The binder covered a mixed surface on the bacterial UPF0102 protein FXF47_03565, where a helical stretch runs through a loop into a strand. Exposed leucine and isoleucine side chains lie there among lysine, arginine and glutamate, offering both nonpolar packing and charge pairing. The binder was a nanobody that used all three complementarity-determining regions (CDRs) and part of its framework. All structures and binding effects described here were predicted by computation, and none was measured.

Target sequence: MKNNQDKGSAGEKKALEYLKKNDYKIIDTNFNSKFGEIDIIAEKGENLVFVEVKYRKGNSYGSPLEAITRKKQRTIIKVSRYYLLLNGEKYLKYYIRYDVIGIKGNNLEHIKGAFYE

Starting nanobody: QVQLVESGGRLVQTGGSLRLSCAASGDTFSIRAMGWFRQAPGKEREFVAAIKKSLSLTYYADSVAGRFTISRDNAKNTVALQMNSLKPEDTAIYYCAAAVGGGKTSDYDYWGQGTQVTVSS

Co-folded model of the target and the binder:
Amino acid sequence: MKNNQDKGSAGEKKALEYLKKNDYKIIDTNFNSKFGEIDIIAEKGENLVFVEVKYRKGNSYGSPLEAITRKKQRTIIKVSRYYLLLNGEKYLKYYIRYDVIGIKGNNLEHIKGAFYE
Amino acid sequence: QVQLVESGGRLVQTGGSLRLSCAASGDTFSIRAMGWFRQAPGKEREFVAAIKKSLSLTYYADSVAGRFTISRDNAKNTVALQMNSLKPEDTAIYYCAAAVGGGKTSDYDYWGQGTQVTVSS
């Protein structure tokens, strides 16, 4: 039987599998910085996408977006700025998008452009 | 399909300041970043500064970092270059450039005509 940490890891693996099936190129996972963390960094077309993965309890209601606080959103944006600065002009022409993937049991919900700067 | 018009180039003394402006028109919605380049006589054009539309990230060449500041004015679709502590080595024609979606990766797709900056000793 898996513990709570394994469920979180299983959720991230499911999110990665979903993204790959949907033609996203995975750039990095579990990006850590002095400002915080980003679960998944991916690209598709001219979009560079920073993804937060939320594993929701089985009887939770509502959108995965409701599980992301304004403070967490600001942290993700700050970490993404840091990531972009580290990479110089590599992503100069990319649109920056922030997504949420919510996983509830076997169901996955992908919210594209879940929040903005 | 994007037109860029620079302004503000002139003669200034060493240690002086100057502000360049670049007005974009046409398909400005497609612009992902704008930048400044410069070319002195007999030298290759070199990067000076850029500003990315998303997150308003700024990039500077080492030779100008701390002295020049690039900024965007969304209301007028303009980009400015504030140049402080000018040196004779900053003498050049300054070009505005725009990078748009759908173009070549990391290339600037449109260029202005240039504006002359001359820094006297």

Residues are numbered sequentially along each chain, not by an antibody scheme. Each design was made from the working design, initially the starting nanobody, and succeeded it only if predicted to bind better.

The first design combined K52W, L55N, G102K and T105E. In CDR2, K52 had hydrogen-bonded to the target backbone at Y91, L92 and Y94, and L55 had rested against target R81, I96 and E117. In CDR3, the G102 backbone had bonded to target E46, while T105 grazed target K93. Predicted affinity decreased sharply, and no reliable binding geometry emerged. A bulky ring at 52 and lost nonpolar surface at 55 were plausible causes, but could not be separated from the other replacements.

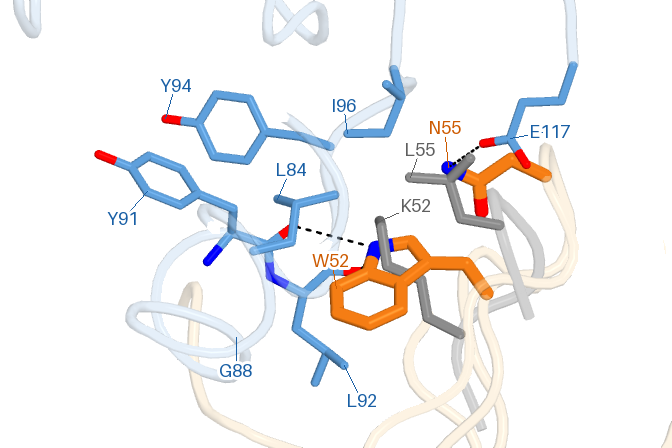
K52W and L55N are shown with old side chains in gray, new ones in orange, and target residues, including L92, I96 and E117, in blue. Only one of the repeated predictions is pictured each time, with dashes for its possible hydrogen bonds; the description keeps to bonds found in a majority of the models.

The second design carried R32Y, L55V, L57V and T58F. R32 in CDR1 had formed a salt bridge with target E46 and contacted target K93 and Y95. Close to binder L55, L57 had covered target L84 and L85, and T58 had brushed the latter. This was a far poorer predicted binder, with no dependable placement. Removing the charge pair while shortening both leucines may have loosened separate parts of the interface at once.

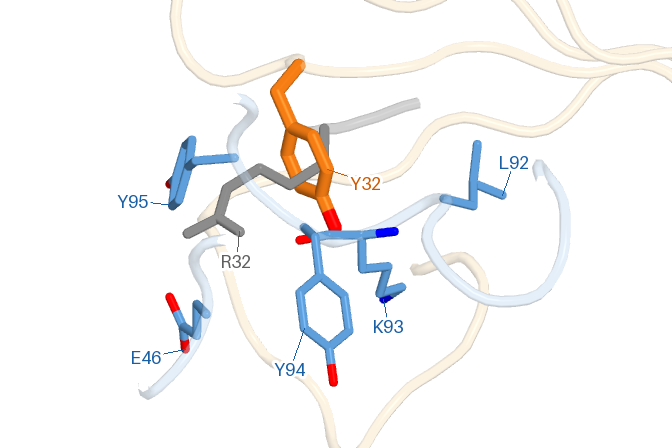
R32Y is shown beside target E46, K93 and Y95.

A99K, K104H and D109W altered the CDR3 residues around target K93, which had engaged it through packing, a backbone hydrogen bond and a salt bridge, respectively. The design was predicted to bind much worse, and its position on the target was uncertain. Adding a lysine and removing an aspartate probably made the loop less hospitable to the target's positive charge.

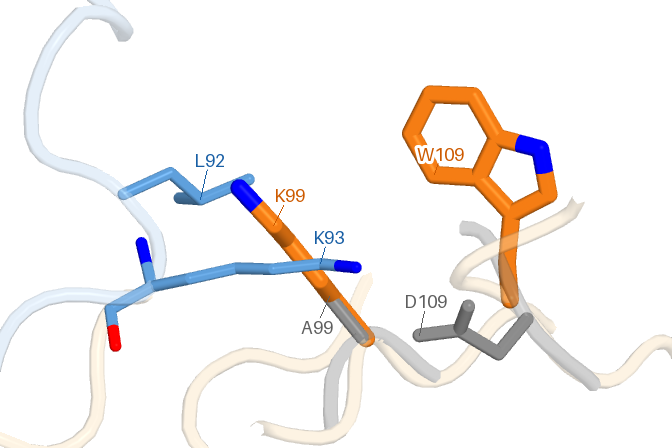
A99K and D109W are overlaid on the earlier pose near target L92 and K93.

Next, L55Y, L57I, G102T and D109G changed the CDR2 packing leucines together with the partners of target E46 and K93. They were expected to reduce affinity greatly. No credible complex was obtained, so the missing D109 salt bridge, shared with the preceding design, remained only a candidate explanation.

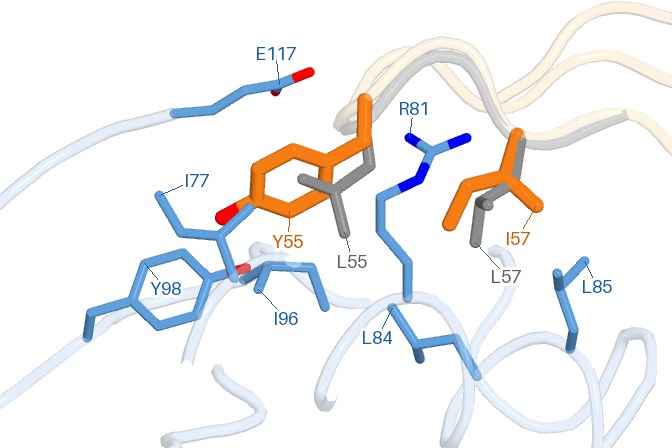
L55Y and L57I are overlaid on the earlier pose near target R81, L84, L85 and I96.

L55F alone replaced the leucine lying against target R81, I96 and E117. Predicted affinity decreased. The phenylalanine reached target I77 and L84 and retained E117, but lost I96 and both the packing and the backbone hydrogen bond with R81. In this setting, the new contacts apparently did not repay those surrendered.

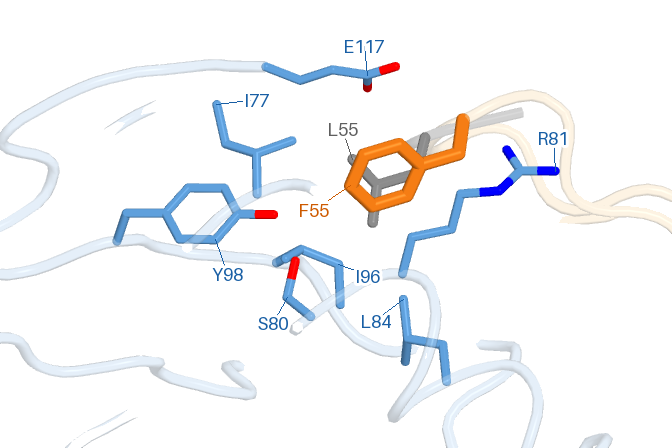
L55F is shown among target I77, R81, L84, I96 and E117.

The sixth design joined F29W, L55V, L57F and Y108F. Unlike the two leucines, F29 had made no persistent contact, while Y108 in CDR3 had hydrogen-bonded to target E89 and leaned on target L92. Predicted affinity was essentially unchanged. V55 lost target R81, but F57 reached it, and F108 kept the packing without the hydrogen bond. Binder S54 and S56 gained contacts as R32 and Y59 lost some, suggesting that gains and losses balanced.

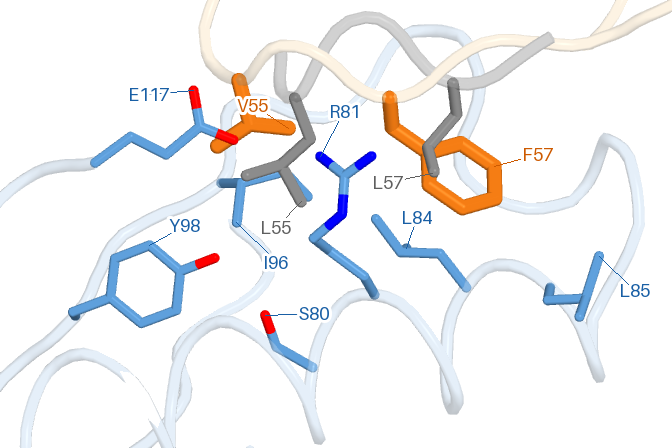
L55V and L57F are shown with target R81, L84, L85 and I96.

K52R, K53R, L57I and K104S followed. K52 had bonded to the target loop's backbone, K53 had lacked a steady partner, L57 had covered the helix leucines, and the K104 backbone had bonded to target K93. The design was predicted to bind about equally well. R52 preserved most of the lysine's contacts and I57 added target R81. S104 kept the backbone bond, which evidently did not require a lysine side chain.

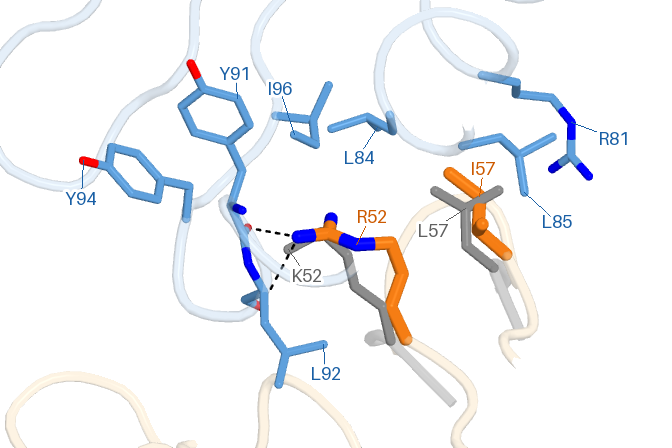
K52R and L57I are shown with target R81, L84, Y91 and L92.

R32P, L57I and V100T replaced the partner of target E46, the leucine on the target helix, and a valine at the fringe of target K93. The result was a poorer predicted binder. P32 still lay against target K93 and Y95 but made none of arginine's polar contacts. I57 again added target R81, and L55 lost target I96. Because L57I had been tolerated in the preceding combination, proline was the likelier cause.

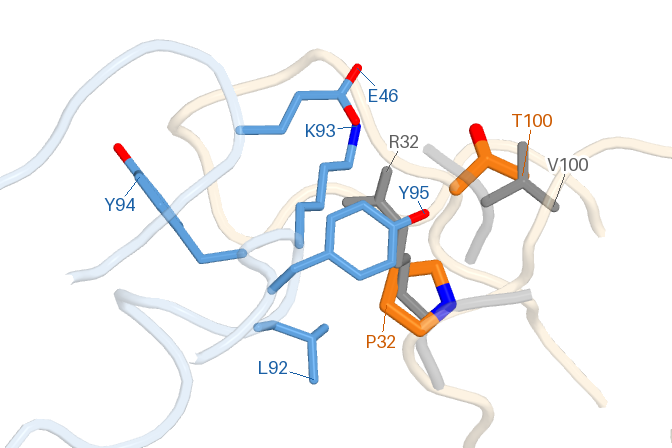
R32P and V100T are shown near target E46, K93 and Y95.

The ninth design introduced L55E, L57Y, T58M and Y108M, altering the CDR2 face over target R81, L84 and L85 and the tyrosine bonded to target E89. Predicted affinity decreased steeply, leaving no trustworthy pose. A glutamate near target I96 and E117 might have suffered from both partial burial and charge repulsion.

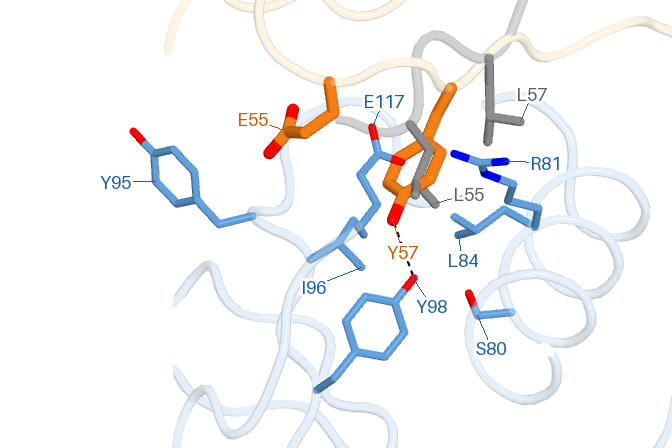
L57Y and L55E are shown with target R81, L84, I96 and E117.

Y108R alone exchanged the tyrosine that touched target E89 and L92. This design was predicted to bind far worse and could not be placed reliably. Although arginine can pair with glutamate, complementary charge was apparently insufficient in these surroundings.

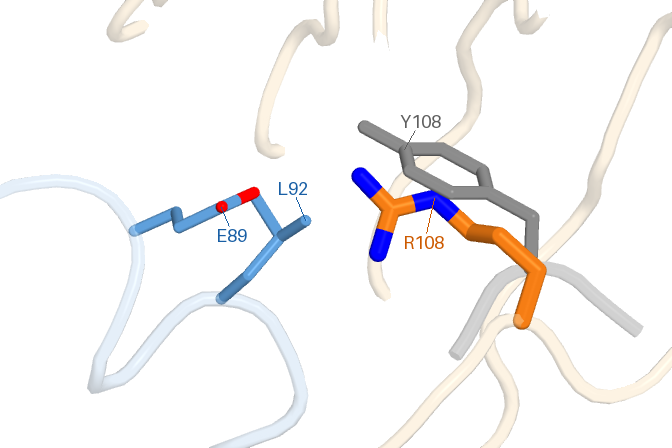
Y108R is shown beside target E89 and L92.

A50D, K52N and L57H all fell in CDR2, where A50 had lightly touched target E89, K52 had held the target loop, and L57 had met the helix. The replacements were expected to reduce affinity severely, and no well-defined complex resulted. Aspartate may have repelled target E89, while the other new residues offered less nonpolar surface. The starting nanobody remained the working design.

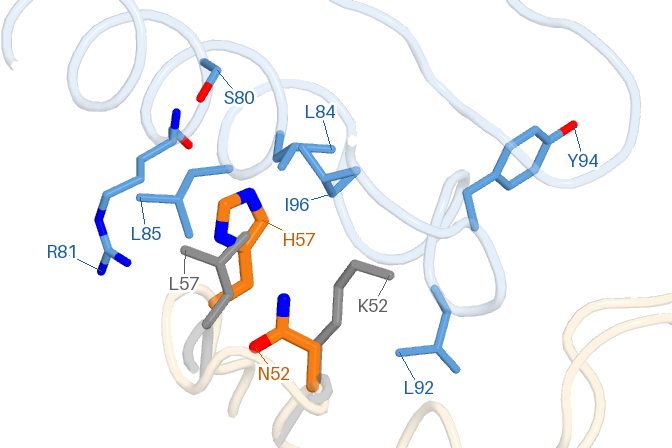
K52N and L57H are overlaid on the earlier pose near target L84, L85, L92 and I96.

The twelfth design comprised K52M, Y59F, K104T and S106T. K52 and Y59 had hydrogen-bonded to the target backbone, the latter at G88, while K104 had bonded to target K93 and S106 had no stable contact. Predicted affinity increased, and this became the working design. M52 packed against target L92, F59 against target L85, G88 and E89, T104 against target Y94, and T106 against target K90. S54 also gained a bond to the backbone of target Y94. Burying polar groups costs them their bound water, so trading hydrogen bonds for packing may have helped, although no replacement could be credited individually.

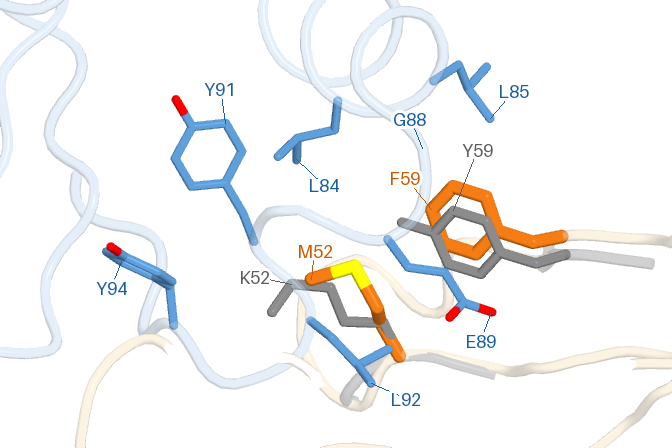
K52M and Y59F are shown with target L85, G88, E89 and L92.

L55F was then made on this background, where the leucine touched target E117 and bonded through its backbone to target R81. The design was predicted to bind better and was carried forward. F55 nestled against target I77, R81, L84 and E117, although its backbone bond and some contacts of binder S54 and V100 disappeared. The reversal from the earlier L55F result may have arisen because the leucine now had less packing to lose, while the ring also engaged target R81.

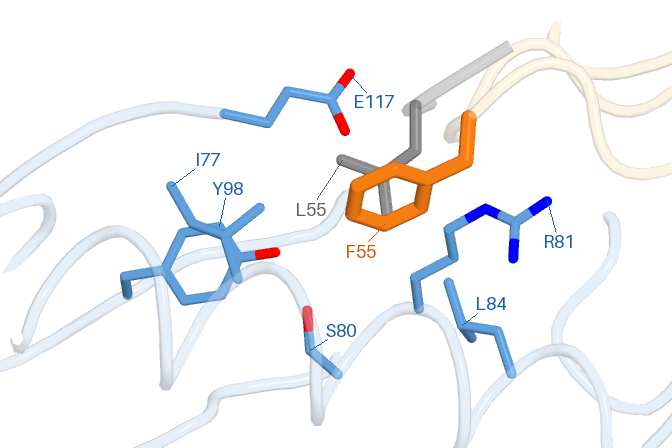
L55F is shown among target I77, R81, L84 and E117.

D107E lengthened a CDR3 residue whose backbone bonded to target K93. Predicted affinity stayed about level, and aspartate was retained. Glutamate made the same bond, consistent with a contact that depended little on side-chain length.

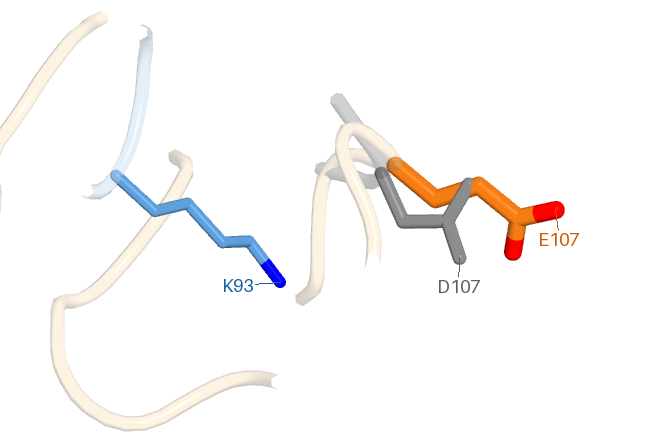
D107E is shown beside target K93.

The fifteenth design combined F55Y, V100I, G102N and T104I. F55 had sat against the target helix and T104 against target Y94, whereas V100 and G102 had only skimmed the area around target K93. It was a much poorer predicted binder, without a settled pose. A hydroxyl at 55 or crowding at 102 could have been responsible. Both had also featured in the fourth design, but neither was tested alone.

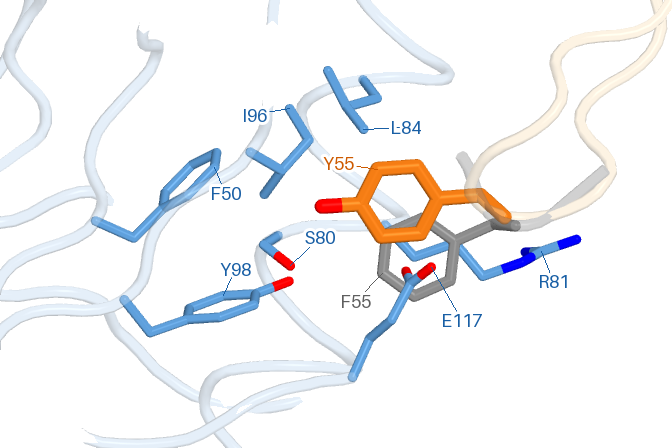
F55Y is overlaid on the earlier pose near target R81, L84, I96 and Y98.

S30R, G102D, T104S and Y108K came next. S30 and G102 had been marginal neighbors of target Y95, T104 had met target Y94, and Y108 had engaged target E89 and L92. A large decrease in predicted affinity followed. With no reliable structure, repulsion between D102 and target E46 and a poor fit of K108 were only possibilities.

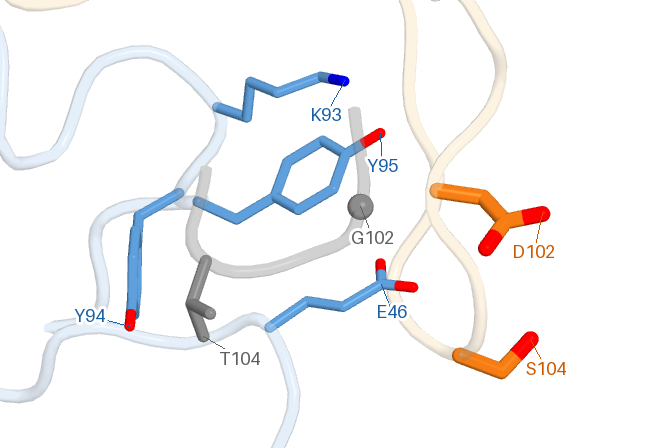
T104S and G102D are overlaid on the earlier pose near target E46, K93, Y94 and Y95.

A50T, T105S and Y108R replaced residues in slight contact with target E89 and K93, respectively, along with the tyrosine bonded to target E89. This was a better predicted binder and became the working design. T50 hydrogen-bonded to target E89, while R108 formed a salt bridge with that glutamate and preserved packing on target L92. S105 bonded to target K93, and F59 shifted from target E89 toward L85. Since Y108R alone had been unfavorable in the starting nanobody, arginine probably depended on T50, S105 or the previously retained replacements.

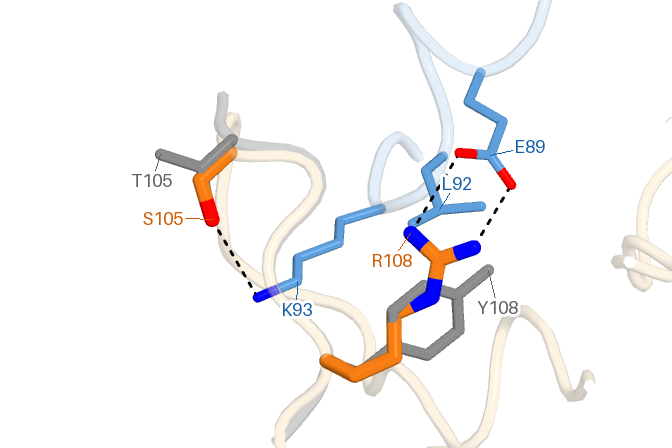
Y108R and T105S are shown with target E89, L92 and K93.

R108K exchanged the arginine spanning target E89 and L92 for another positive residue. It was expected to reduce affinity greatly, and no convincing complex formed in the model. Charge alone therefore seemed inadequate. Arginine's flat guanidinium group may, like an aromatic ring, have provided reach and packing surface that lysine lacked.

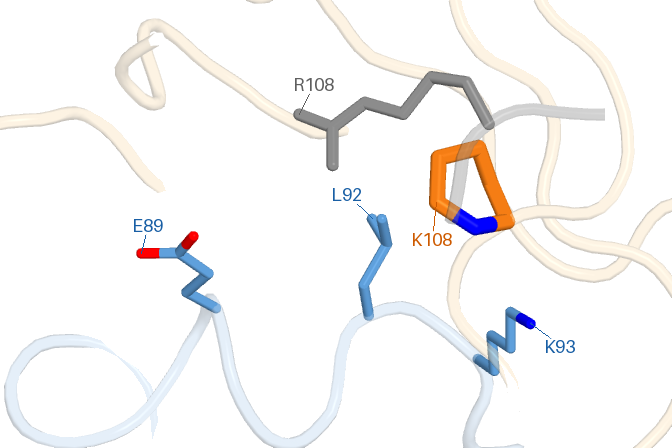
R108K is shown near target E89, L92 and K93.

The best design overall was the seventeenth, carrying A50T, K52M, L55F, Y59F, K104T, T105S, S106T and Y108R. It was predicted to bind far better than the starting nanobody, through a confidently modelled interface.

Final sequence: QVQLVESGGRLVQTGGSLRLSCAASGDTFSIRAMGWFRQAPGKEREFVATIMKSFSLTFYADSVAGRFTISRDNAKNTVALQMNSLKPEDTAIYYCAAAVGGGTSTDRDYWGQGTQVTVSS

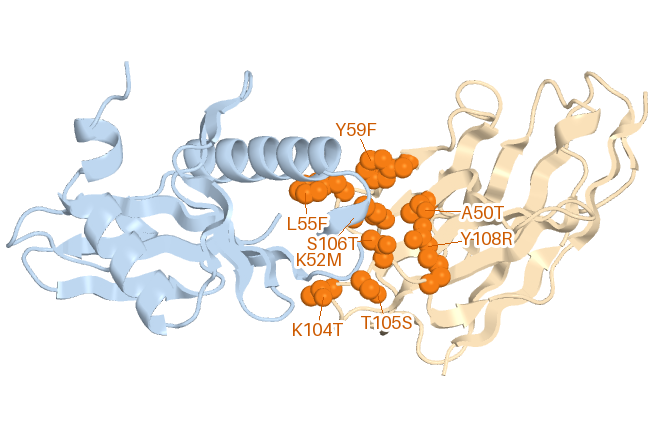
The final complex is shown with the target in pale blue, the binder in pale orange, and side chains differing from the start as orange spheres.

Taken together, the predictions favored a nonpolar CDR2 face, with F55 and L57 against the target helix around R81 and L84, F59 over target L85 and G88, and M52 on target L92. Beside it they favored polar partners for the target's charges: T50 and R108 for target E89, and S105, D109 and the backbone of residue 107 for target K93. Threonines at binder positions 104 and 106 added packing, and R32 lay over target K93 and Y95. Several of these preferences rested on grouped replacements, and both F55 and R108 were favored only in a suitable background. The predictions argued most directly against lysine at binder position 108. More tentatively, they argued against polar side chains at 55, an acid at 50, replacement of G102, and loss of R32 or D109.